# Editing a minibinder against a STAS/SEC14 domain-containing protein

The target, a STAS/SEC14 domain-containing protein from Pseudomonadota: MITTDIMPERVEMRAYGTVTLSDCKAFEEASNYRVLFNRPIDLLLDLRSMTGYSLDVAIEEWRYARAHPSDFRRIAVLTDDQFVTWGAWFSQFVVDADIRIFETERAARRWLDDNSLLEESGSTLH

The starting binder, 63 residues long: DDDERVRRALVSAGQLLSKALDILRRRRENGEEDEEDDERLVALVVDGFSTARETIERVRRRQ

The predicted pose of the binder on its target:
């Protein structure tokens, strides 16, 4: 199950339990809608309460990412799971976005809200 | 022991990821990208992650 919030600055998605293909399609629809107004957009992906997903979900998200390589500027992934972290790094191969992993929502929001180009040059390993 | 089993599962999954990325990168450099072949690599990585996660959960369940 997921929840999706479409905001002026970003799309926020939160996953709970098992993520289904229907959940993926709902996220993609929200992202596609938001991108109509401008691109690239930012994403907050809260995966801390995700417990699983099927292979067809992983393939669908790979296909979506590959088809939309320039839609995203910054993707903050909220997780403490090693395999979710590795999945995010794997996805970095097909998208132009800057993907970073955070354990806390506060740190993720701080990074997404930061419009300073100078702060990225020497201090961000989030 | 249990710590070594967890470590081996993580190392194995990480090596699979690293190998898959090397193959994808090489295909891109050589102009040999193919959607179906690339998706097979994704499937292998996801399956490897599932296997490693299952092993780790089994060890932790015994604790």
């Amino acid at each position: 199950m997921i929840t999706t919030d479409i905001m002026p600055e970003r799309v926020e998605m939160r996953a709970y339990g098992t993520v289904t293909l229907s959940d993926c399609k709902a996220f993609e629809e929200a992202s596609n809608y938001r991108v109509l107004f401008n691109r690239p957009i930012d994403l907050l992906l809260d995966l801390r309460s995700m417990t699983g997903y099927s292979l067809d979900v992983a393939i669908e998200e790979w296909r979506y990412a590959r088809a939309h390589p320039s839609d995203f500027r910054r993707i903050a992934v909220l997780t403490d799971d090693q395999f979710v972290t590795w999945g995010a790094w794997f996805s970095q191969f097909v998208v132009d976005a800057d993907i970073r992993i955070f354990e806390t929502e506060r740190a993720a929001r701080r990074w997404l809200d930061d419009n300073s180009l100078l702060e990225e040059s020497g201090s961000t390993l989030h | 022991d249990d710590d070594e089993r967890v470590r081996r599962a993580l190392v194995s999954a990480g090596q699979l990821l690293s190998k898959a990325l090397d193959i994808l990168r090489r295909r891109r450099e050589n102009g040999e990208e193919d959607e179906e072949d690339d998706e097979r690599l994704v499937a292998l990585v996801v399956d490897g992650f599932s296997t490693a996660r299952e092993t780790i959960e089994r060890v932790r369940r015994r604790q």

The binder began with two helices laid across a largely helical site. The target offered an aromatic surface of W62, F83, W86, F90 and F93, aliphatic side chains at L55, A58 and I59, and charges at R63, R66 and D81.

All structures and outcomes here were computed, not measured. Each trial edited the baseline, meaning the best binder up to that point, and was compared with it.

## Trial 1: L10->Q, A43->P, R53->K

L10->Q, A43->P and R53->K were together predicted to be strongly unfavorable for binding. Binder L10 and R53 had rested on target F83, A43 had met target L55, and R53 had formed a salt bridge with target D81. The variant could not be placed reliably. Proline may have disrupted helix 2, although any of the edits could have contributed.

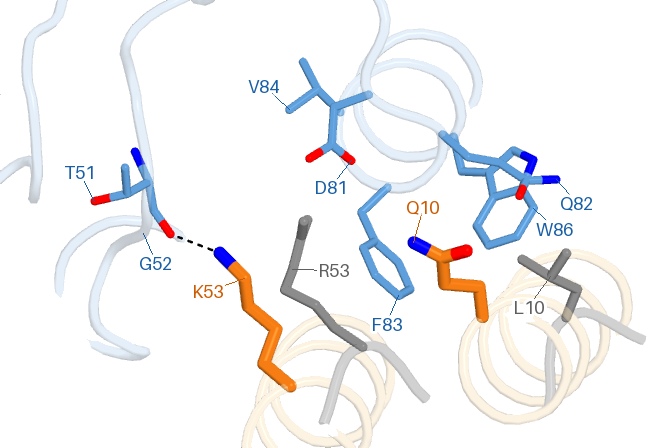
R53->K and L10->Q near target D81, Q82 and F83, with old side chains gray, new ones orange and target residues blue. In every panel, a dashed line is a polar contact in that particular model; only those that persist from model to model count as bonds in the text.

## Trial 2: R28->W

Once R28->W was in the sequence, predicted affinity was much lower. The arginine on helix 1 had leaned against target F93 and hydrogen-bonded to its backbone. No dependable pose emerged, perhaps because a rigid indole could not reproduce that long polar reach.

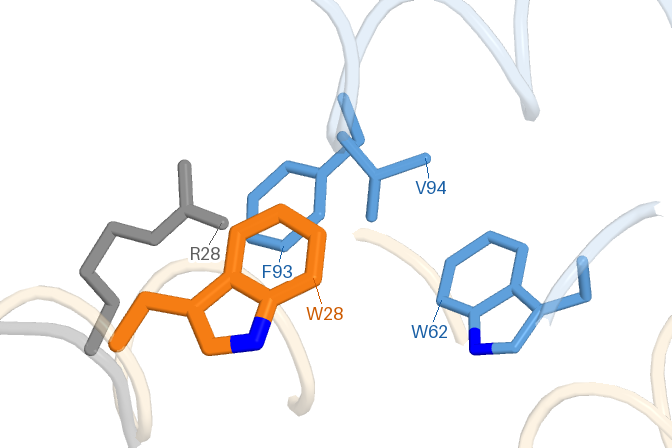
R28->W near target W62, F93 and V94, with the variant laid onto the earlier pose.

## Trial 3: D38->E

Following D38->E, the target was predicted to be bound better. The aspartate on helix 2 had only grazed target R66, whereas glutamate formed a salt bridge with it and a hydrogen bond to target W62. The extra methylene probably brought the carboxylate within range. Binder A13 lost its packing on target W86, but this design became the baseline.

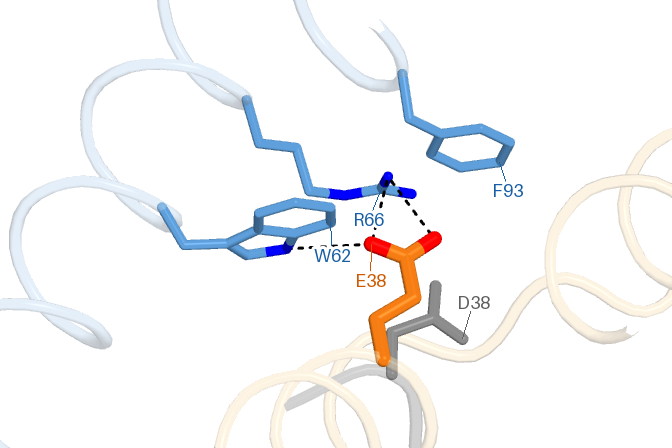
D38->E near target W62, R66 and F93.

## Trial 4: L10->Y, D22->S

With L10->Y and D22->S installed, the design was modelled as a superior binder. On helix 1, L10 had touched target F83, while tyrosine spread across target Q82, F83 and W86. Position 22 made no lasting contact in either form. The broader ring was the likelier cause, though it was not tested alone. Both edits were carried forward.

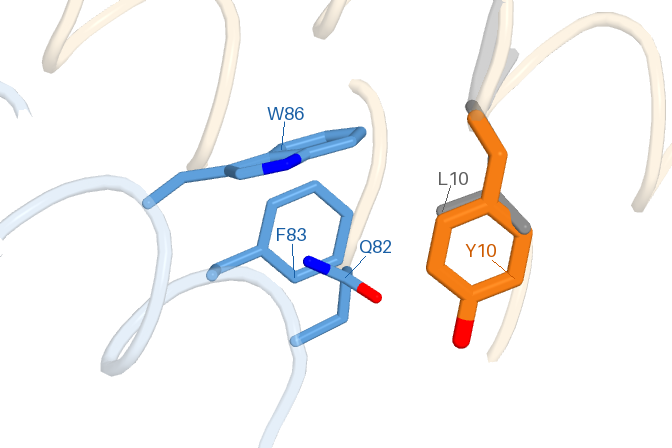
L10->Y near target Q82, F83 and W86.

## Trial 5: L21->I, L24->F, R53->M

When L21->I, L24->F and R53->M were introduced, the predicted complex was far weaker. Binder I21 added target F93 to its contact with F90, but F24 left target W62 and F90 for V94, keeping F93. Binder M53 stayed on target F83 without the salt bridge to D81, and binder E38 lost its hydrogen bond. The new greasy contacts apparently did not repay these losses.

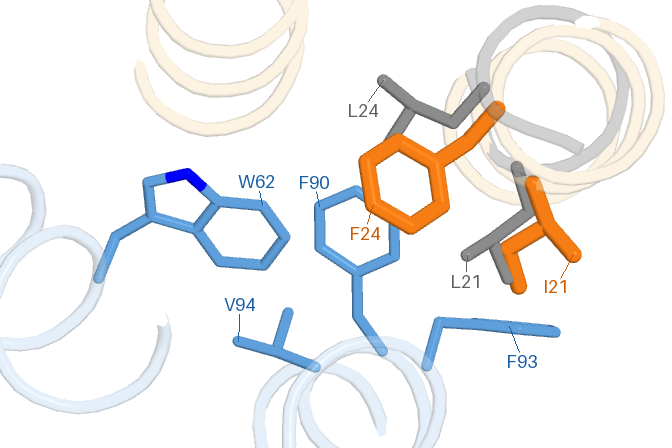
L24->F and L21->I near target W62, F90, F93 and V94.

## Trial 6: L24->I, E35->Q, E38->W

The L24->I, E35->Q, E38->W mutant looked like a large step backward in the predictions. Binder L24 had nestled against target W62, F90 and F93, and both glutamates had paired with target R66. No trustworthy pose remained. Removing both charges while reshaping the neighboring packing may have been too much.

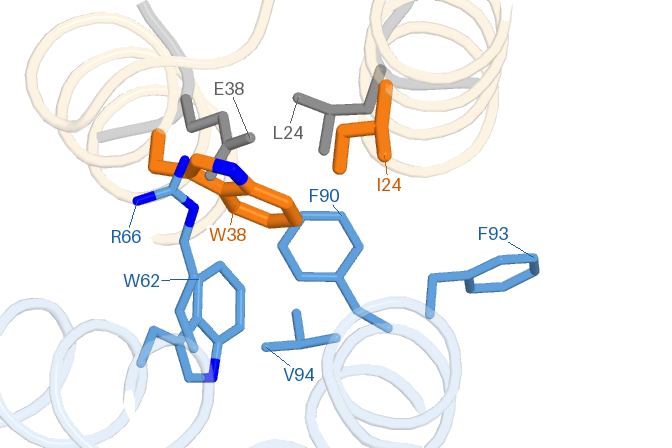
E38->W and L24->I near target W62, R66, F90 and F93.

## Trial 7: A52->G

A52->G was predicted to be about neutral for binding. The alanine on helix 2 had packed against target F83, which glycine hardly reached, while binder A13 gained contact with that ring. The methyl group seemed dispensable, but the baseline kept it.

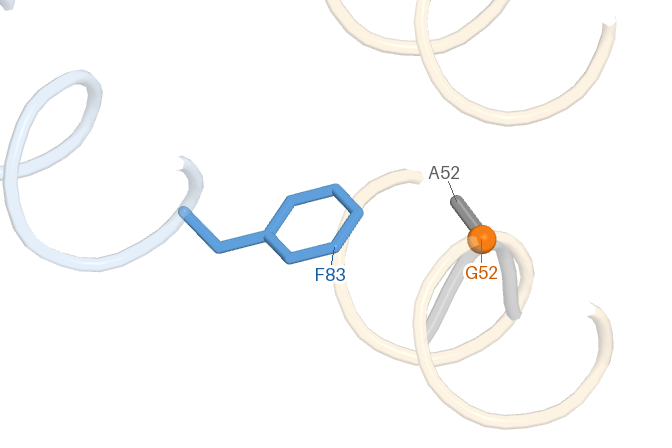
A52->G beside target F83.

## Trial 8: G14->L, L17->T

Once G14->L and L17->T were in the sequence, expected affinity fell sharply. On helix 1, G14 had skimmed target W86, and L17 had lain against target W86 and F90. The variant's placement was uncertain. Leucine at 14 may have crowded the tryptophan, but the pair left the cause unresolved.

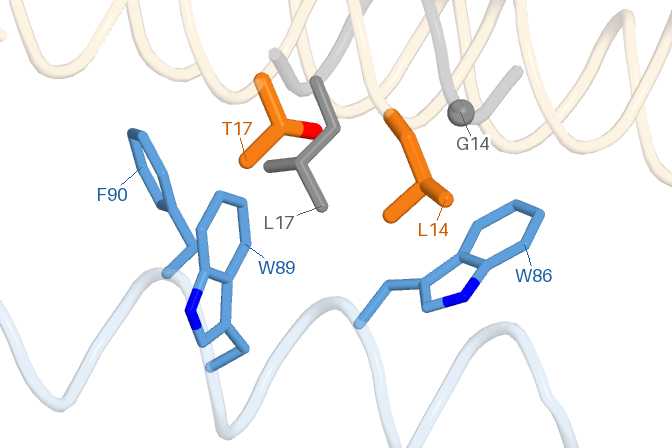
L17->T and G14->L near target W86, W89 and F90.

## Trial 9: E35->A, V42->A, V45->A

Following E35->A, V42->A and V45->A, the target was predicted to be bound far worse. Binder E35 had paired with target R66, V42 had covered target I59, W62 and F90, and V45 had also met F90. No credible pose was found, plausibly because the alanines stripped helix 2 of both charge and nonpolar surface.

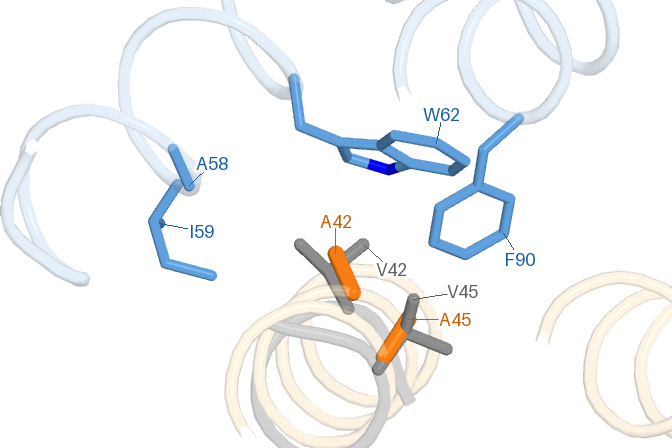
V42->A and V45->A near target I59, W62 and F90, with the variant laid onto the earlier pose.

## Trial 10: E38->K, R53->N

With E38->K and R53->N installed, the design was modelled as a markedly inferior binder. The pose moved: binder K38 left target W62 and R66 for F93, and N53 left target D81 and F83 for L55 and D56. Binder Y10 also relocated, to target Y53 and L55. Losing salt bridges at both ends of the site may have freed the binder to slide.

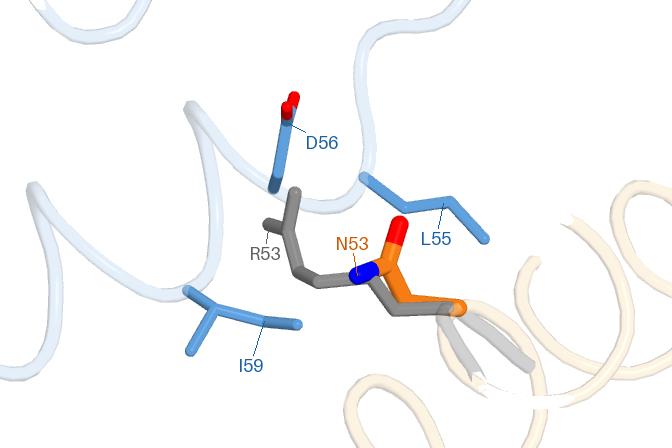
R53->N near target L55, D56 and I59, with the old binder laid onto the new pose.

## Trial 11: E35->F, V42->G

When E35->F and V42->G were introduced, the computed complex was much weaker. Binder F35 still lay against target R66 but could not form a salt bridge. G42 lost target I59 and scarcely reached W62 and F90, while binder L24 and E38 lost their packing and hydrogen bond, respectively, with target W62. Glycine probably left a hollow and may have loosened helix 2.

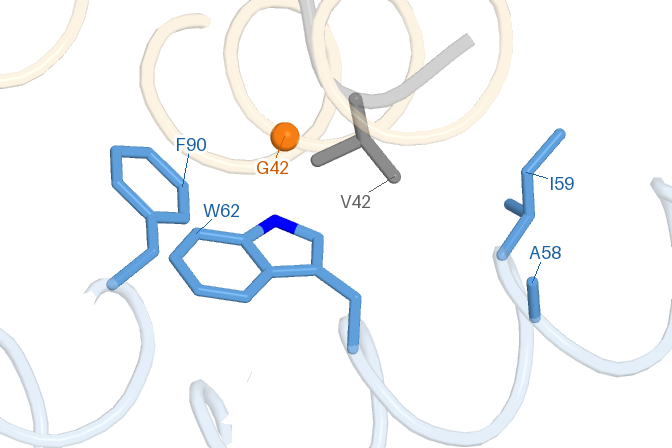
V42->G near target A58, I59, W62 and F90.

## Trial 12: A20->G, E33->R

The A20->G, E33->R mutant looked like a major setback in the modelling. Binder A20 had only brushed target F90, and the loop residue E33 had brushed target F93. Such faint contacts did not explain why no reliable pose emerged. Helix destabilization by glycine and repulsion from target R66 were both possible.

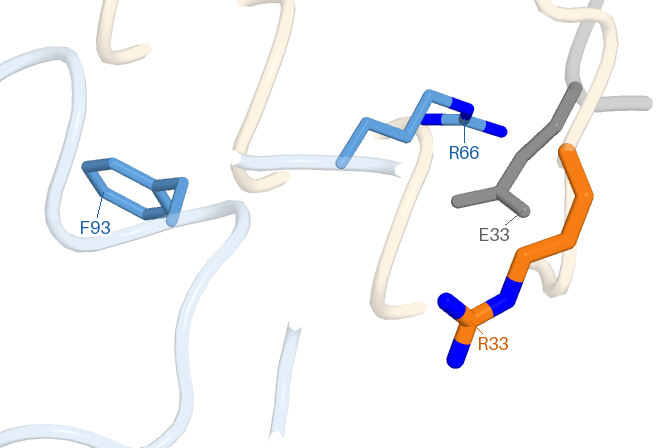
E33->R near target R66 and F93.

## Trial 13: R25->I

R25->I was predicted to be very unfavorable for binding. Both side chains packed on target F93 from helix 1. Elsewhere, binder R28 lost its packing on that ring and Y10 left target W86, although binder E38 and V42 gained packing. The branched isoleucine may have reseated the helix, but the contacts hardly accounted for so large a drop.

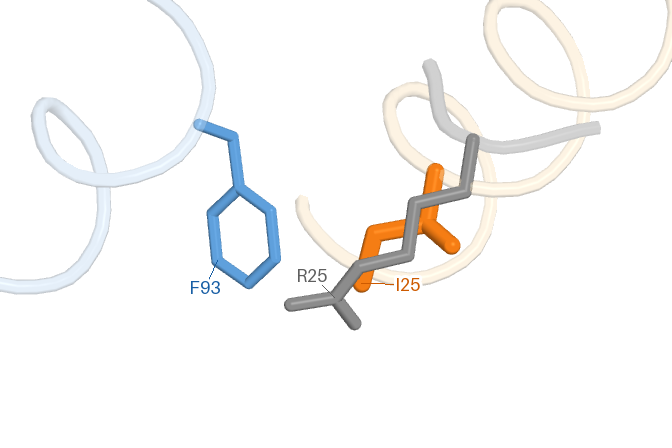
R25->I beside target F93.

## Trial 14: A13->G, L17->T, E38->Q

Once A13->G, L17->T and E38->Q were in the sequence, predicted affinity was higher. Position 13 still only skimmed target F83 and W86. Binder T17 kept target W86 and F90 and added W89, while Q38 packed on target W62 and replaced the salt bridge to R66 with a hydrogen bond.

Binder A20 gained target F90, L21 gained target W89, and the binder's E33 backbone bonded to target R66. In exchange, binder Y10, L24 and V42 lost target W86, W62 and F90, respectively. Smaller side chains may have let helix 1 settle differently, though no edit could be credited alone. All three entered the baseline, including the threonine that had fared poorly alongside L14.

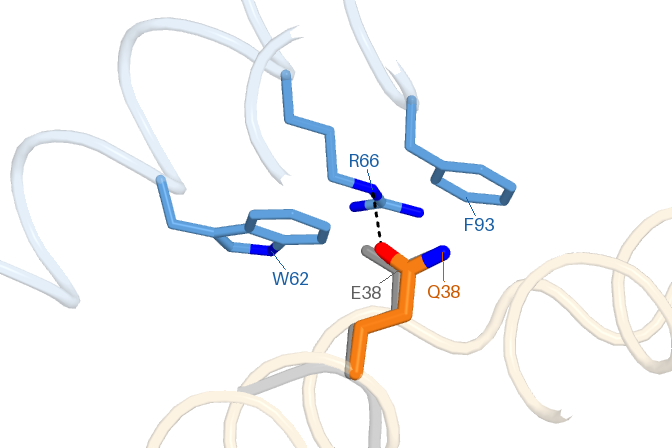
E38->Q near target W62, R66 and F93.

## Trial 15: R53->H

Following R53->H, the target was expected to be bound far worse. Arginine had combined a salt bridge to target D81 with packing on target F83. Histidine, shorter and mostly uncharged, gave no convincing pose. This lone edit suggested that arginine's reach and charge mattered here.

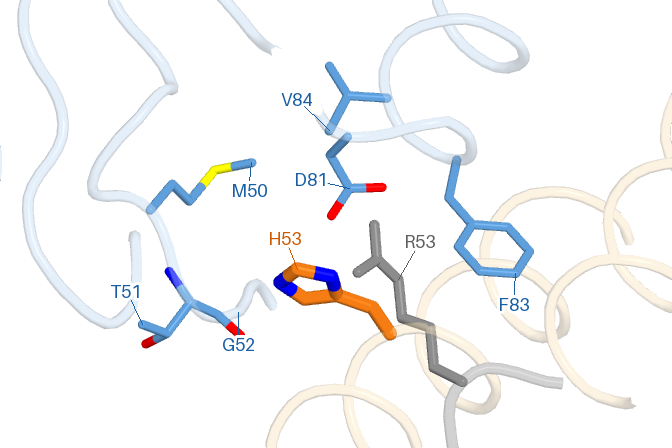
R53->H near target D81, F83 and V84.

## Trial 16: L21->V, F49->M

With L21->V and F49->M installed, the design was predicted to be a far poorer binder. Binder L21 had contacted target W89 and F90, and F49 had contacted target F83 and W86. The variant had no well-defined placement. Both replacements were hydrophobic, so lost length or ring shape seemed the likely trouble.

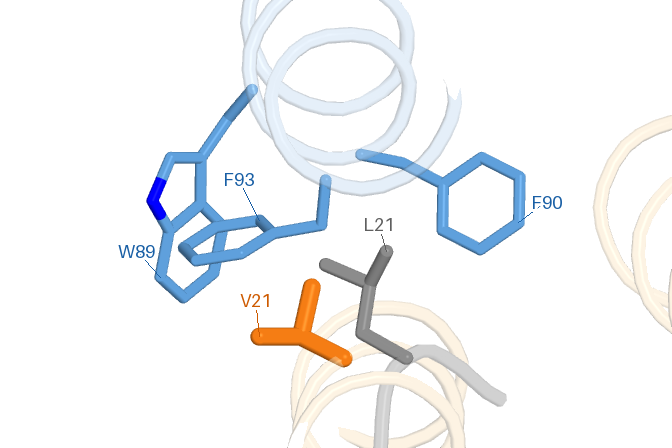
L21->V near target W89, F90 and F93.

## Trial 17: T17->W, V46->D, R53->M

When T17->W, V46->D and R53->M were introduced, the modelled complex was far weaker. Binder T17 had fitted against target W86, W89 and F90, V46 against target L55 and A58, and R53 against target D81 and F83. No pose could be trusted. Crowding, a charge on a greasy patch and a missing salt bridge were all plausible causes.

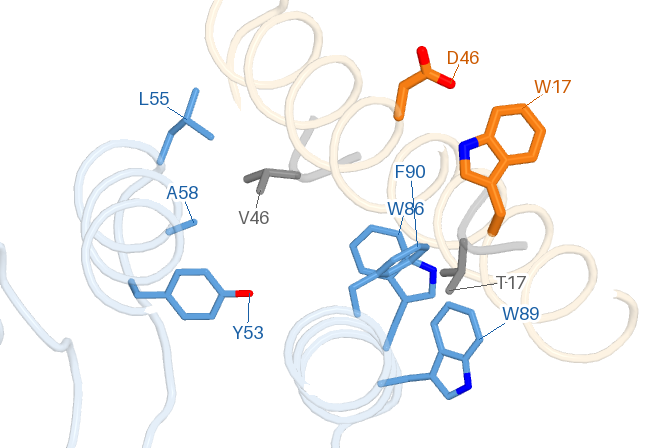
T17->W and V46->D near target L55, A58, W86, W89 and F90.

## Trial 18: L24->Q, E39->A, V46->M

The L24->Q, E39->A, V46->M mutant looked like a steep decline in the predictions. Binder L24 had covered target F90 and F93, E39 had lain on target I59 and paired with R63, and V46 had met target L55 and A58. The binder could not be positioned with confidence, perhaps because packing and charge pairing were disturbed together.

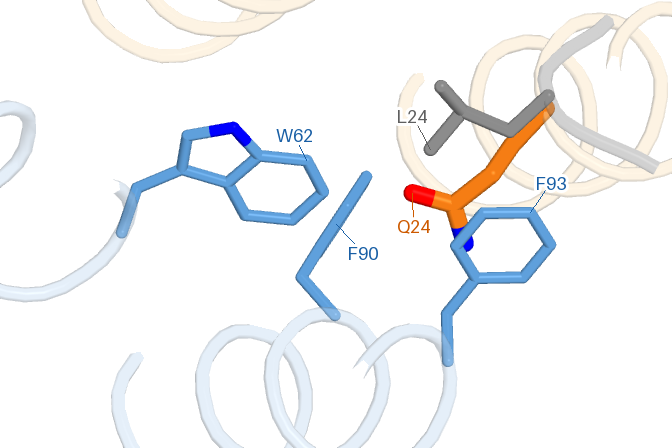
L24->Q near target W62, F90 and F93, with the variant laid onto the earlier pose.

## Trial 19: Y10->L, T17->L, Q38->D

Y10->L, T17->L and Q38->D, all returns to starting residues, were predicted to be strongly unfavorable for binding. Binder L10 kept target Q82 but lost F83, L17 lost target W89, and D38 only grazed target W62 and R66. Binder L21 also left target W89, and the E33 hydrogen bond and E35 salt bridge to target R66 vanished. This supported the replaced residues as a group.

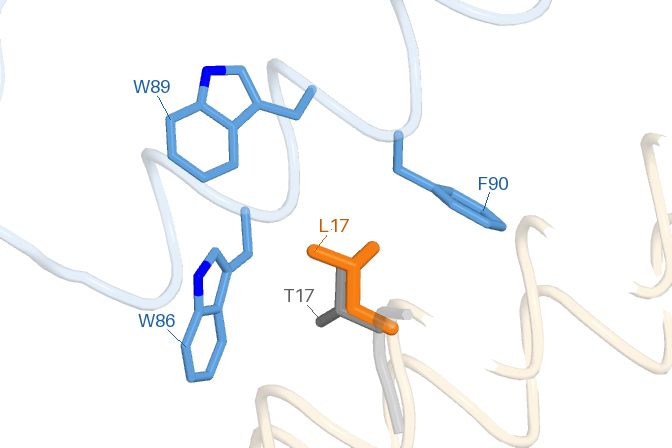
T17->L near target W86, W89 and F90.

## What the target wants from a binder

The best design came from trial 14 and carried L10->Y, A13->G, L17->T, D22->S and D38->Q. It had a confidently modelled interface and was predicted to bind far better than the start.

Its sequence: DDDERVRRAYVSGGQLTSKALSILRRRRENGEEDEEDQERLVALVVDGFSTARETIERVRRRQ

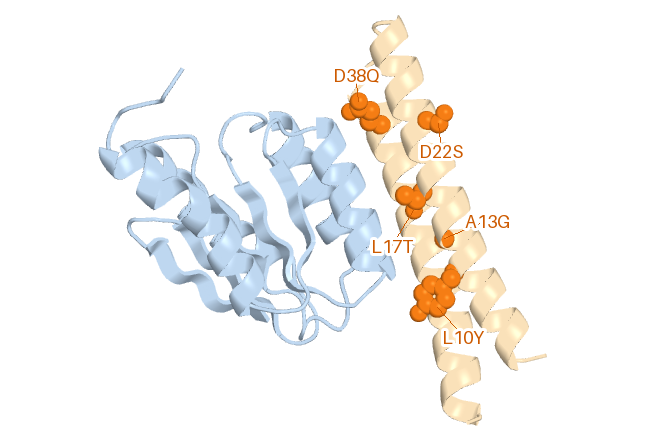
The whole final complex, with the target pale blue, the binder pale orange and side chains that differ from the start as orange spheres.

The predictions favored closely fitted cover for the target's aromatic surface. Binder Y10, F49 and I56 surrounded target F83, while T17, L21 and L24 followed target W86, W89, F90 and F93. Compact nonpolar residues at binder 42, 43, 45 and 46 covered target L55, A58, I59, W62 and F90. Threonine at 17 depended on its context, and most of these preferences came from combined edits.

Around that core, the predictions favored long polar side chains. Single edits supported binder R53 facing target D81, and R25 and R28 beside target F93. Binder 38 did well as glutamate or, with accompanying edits, glutamine, both of which reached target W62 and R66. Binder E35 and E39 supplied acidic partners for target R66 and R63.

The predictions argued against replacing those arginines, shortening binder 38 to aspartate or placing positive charge near target R66. Designs that hollowed out binder 42, put proline at 43 or charge at 46, or added bulk at 14, 17 or 24 also fared poorly, though always in company with other edits.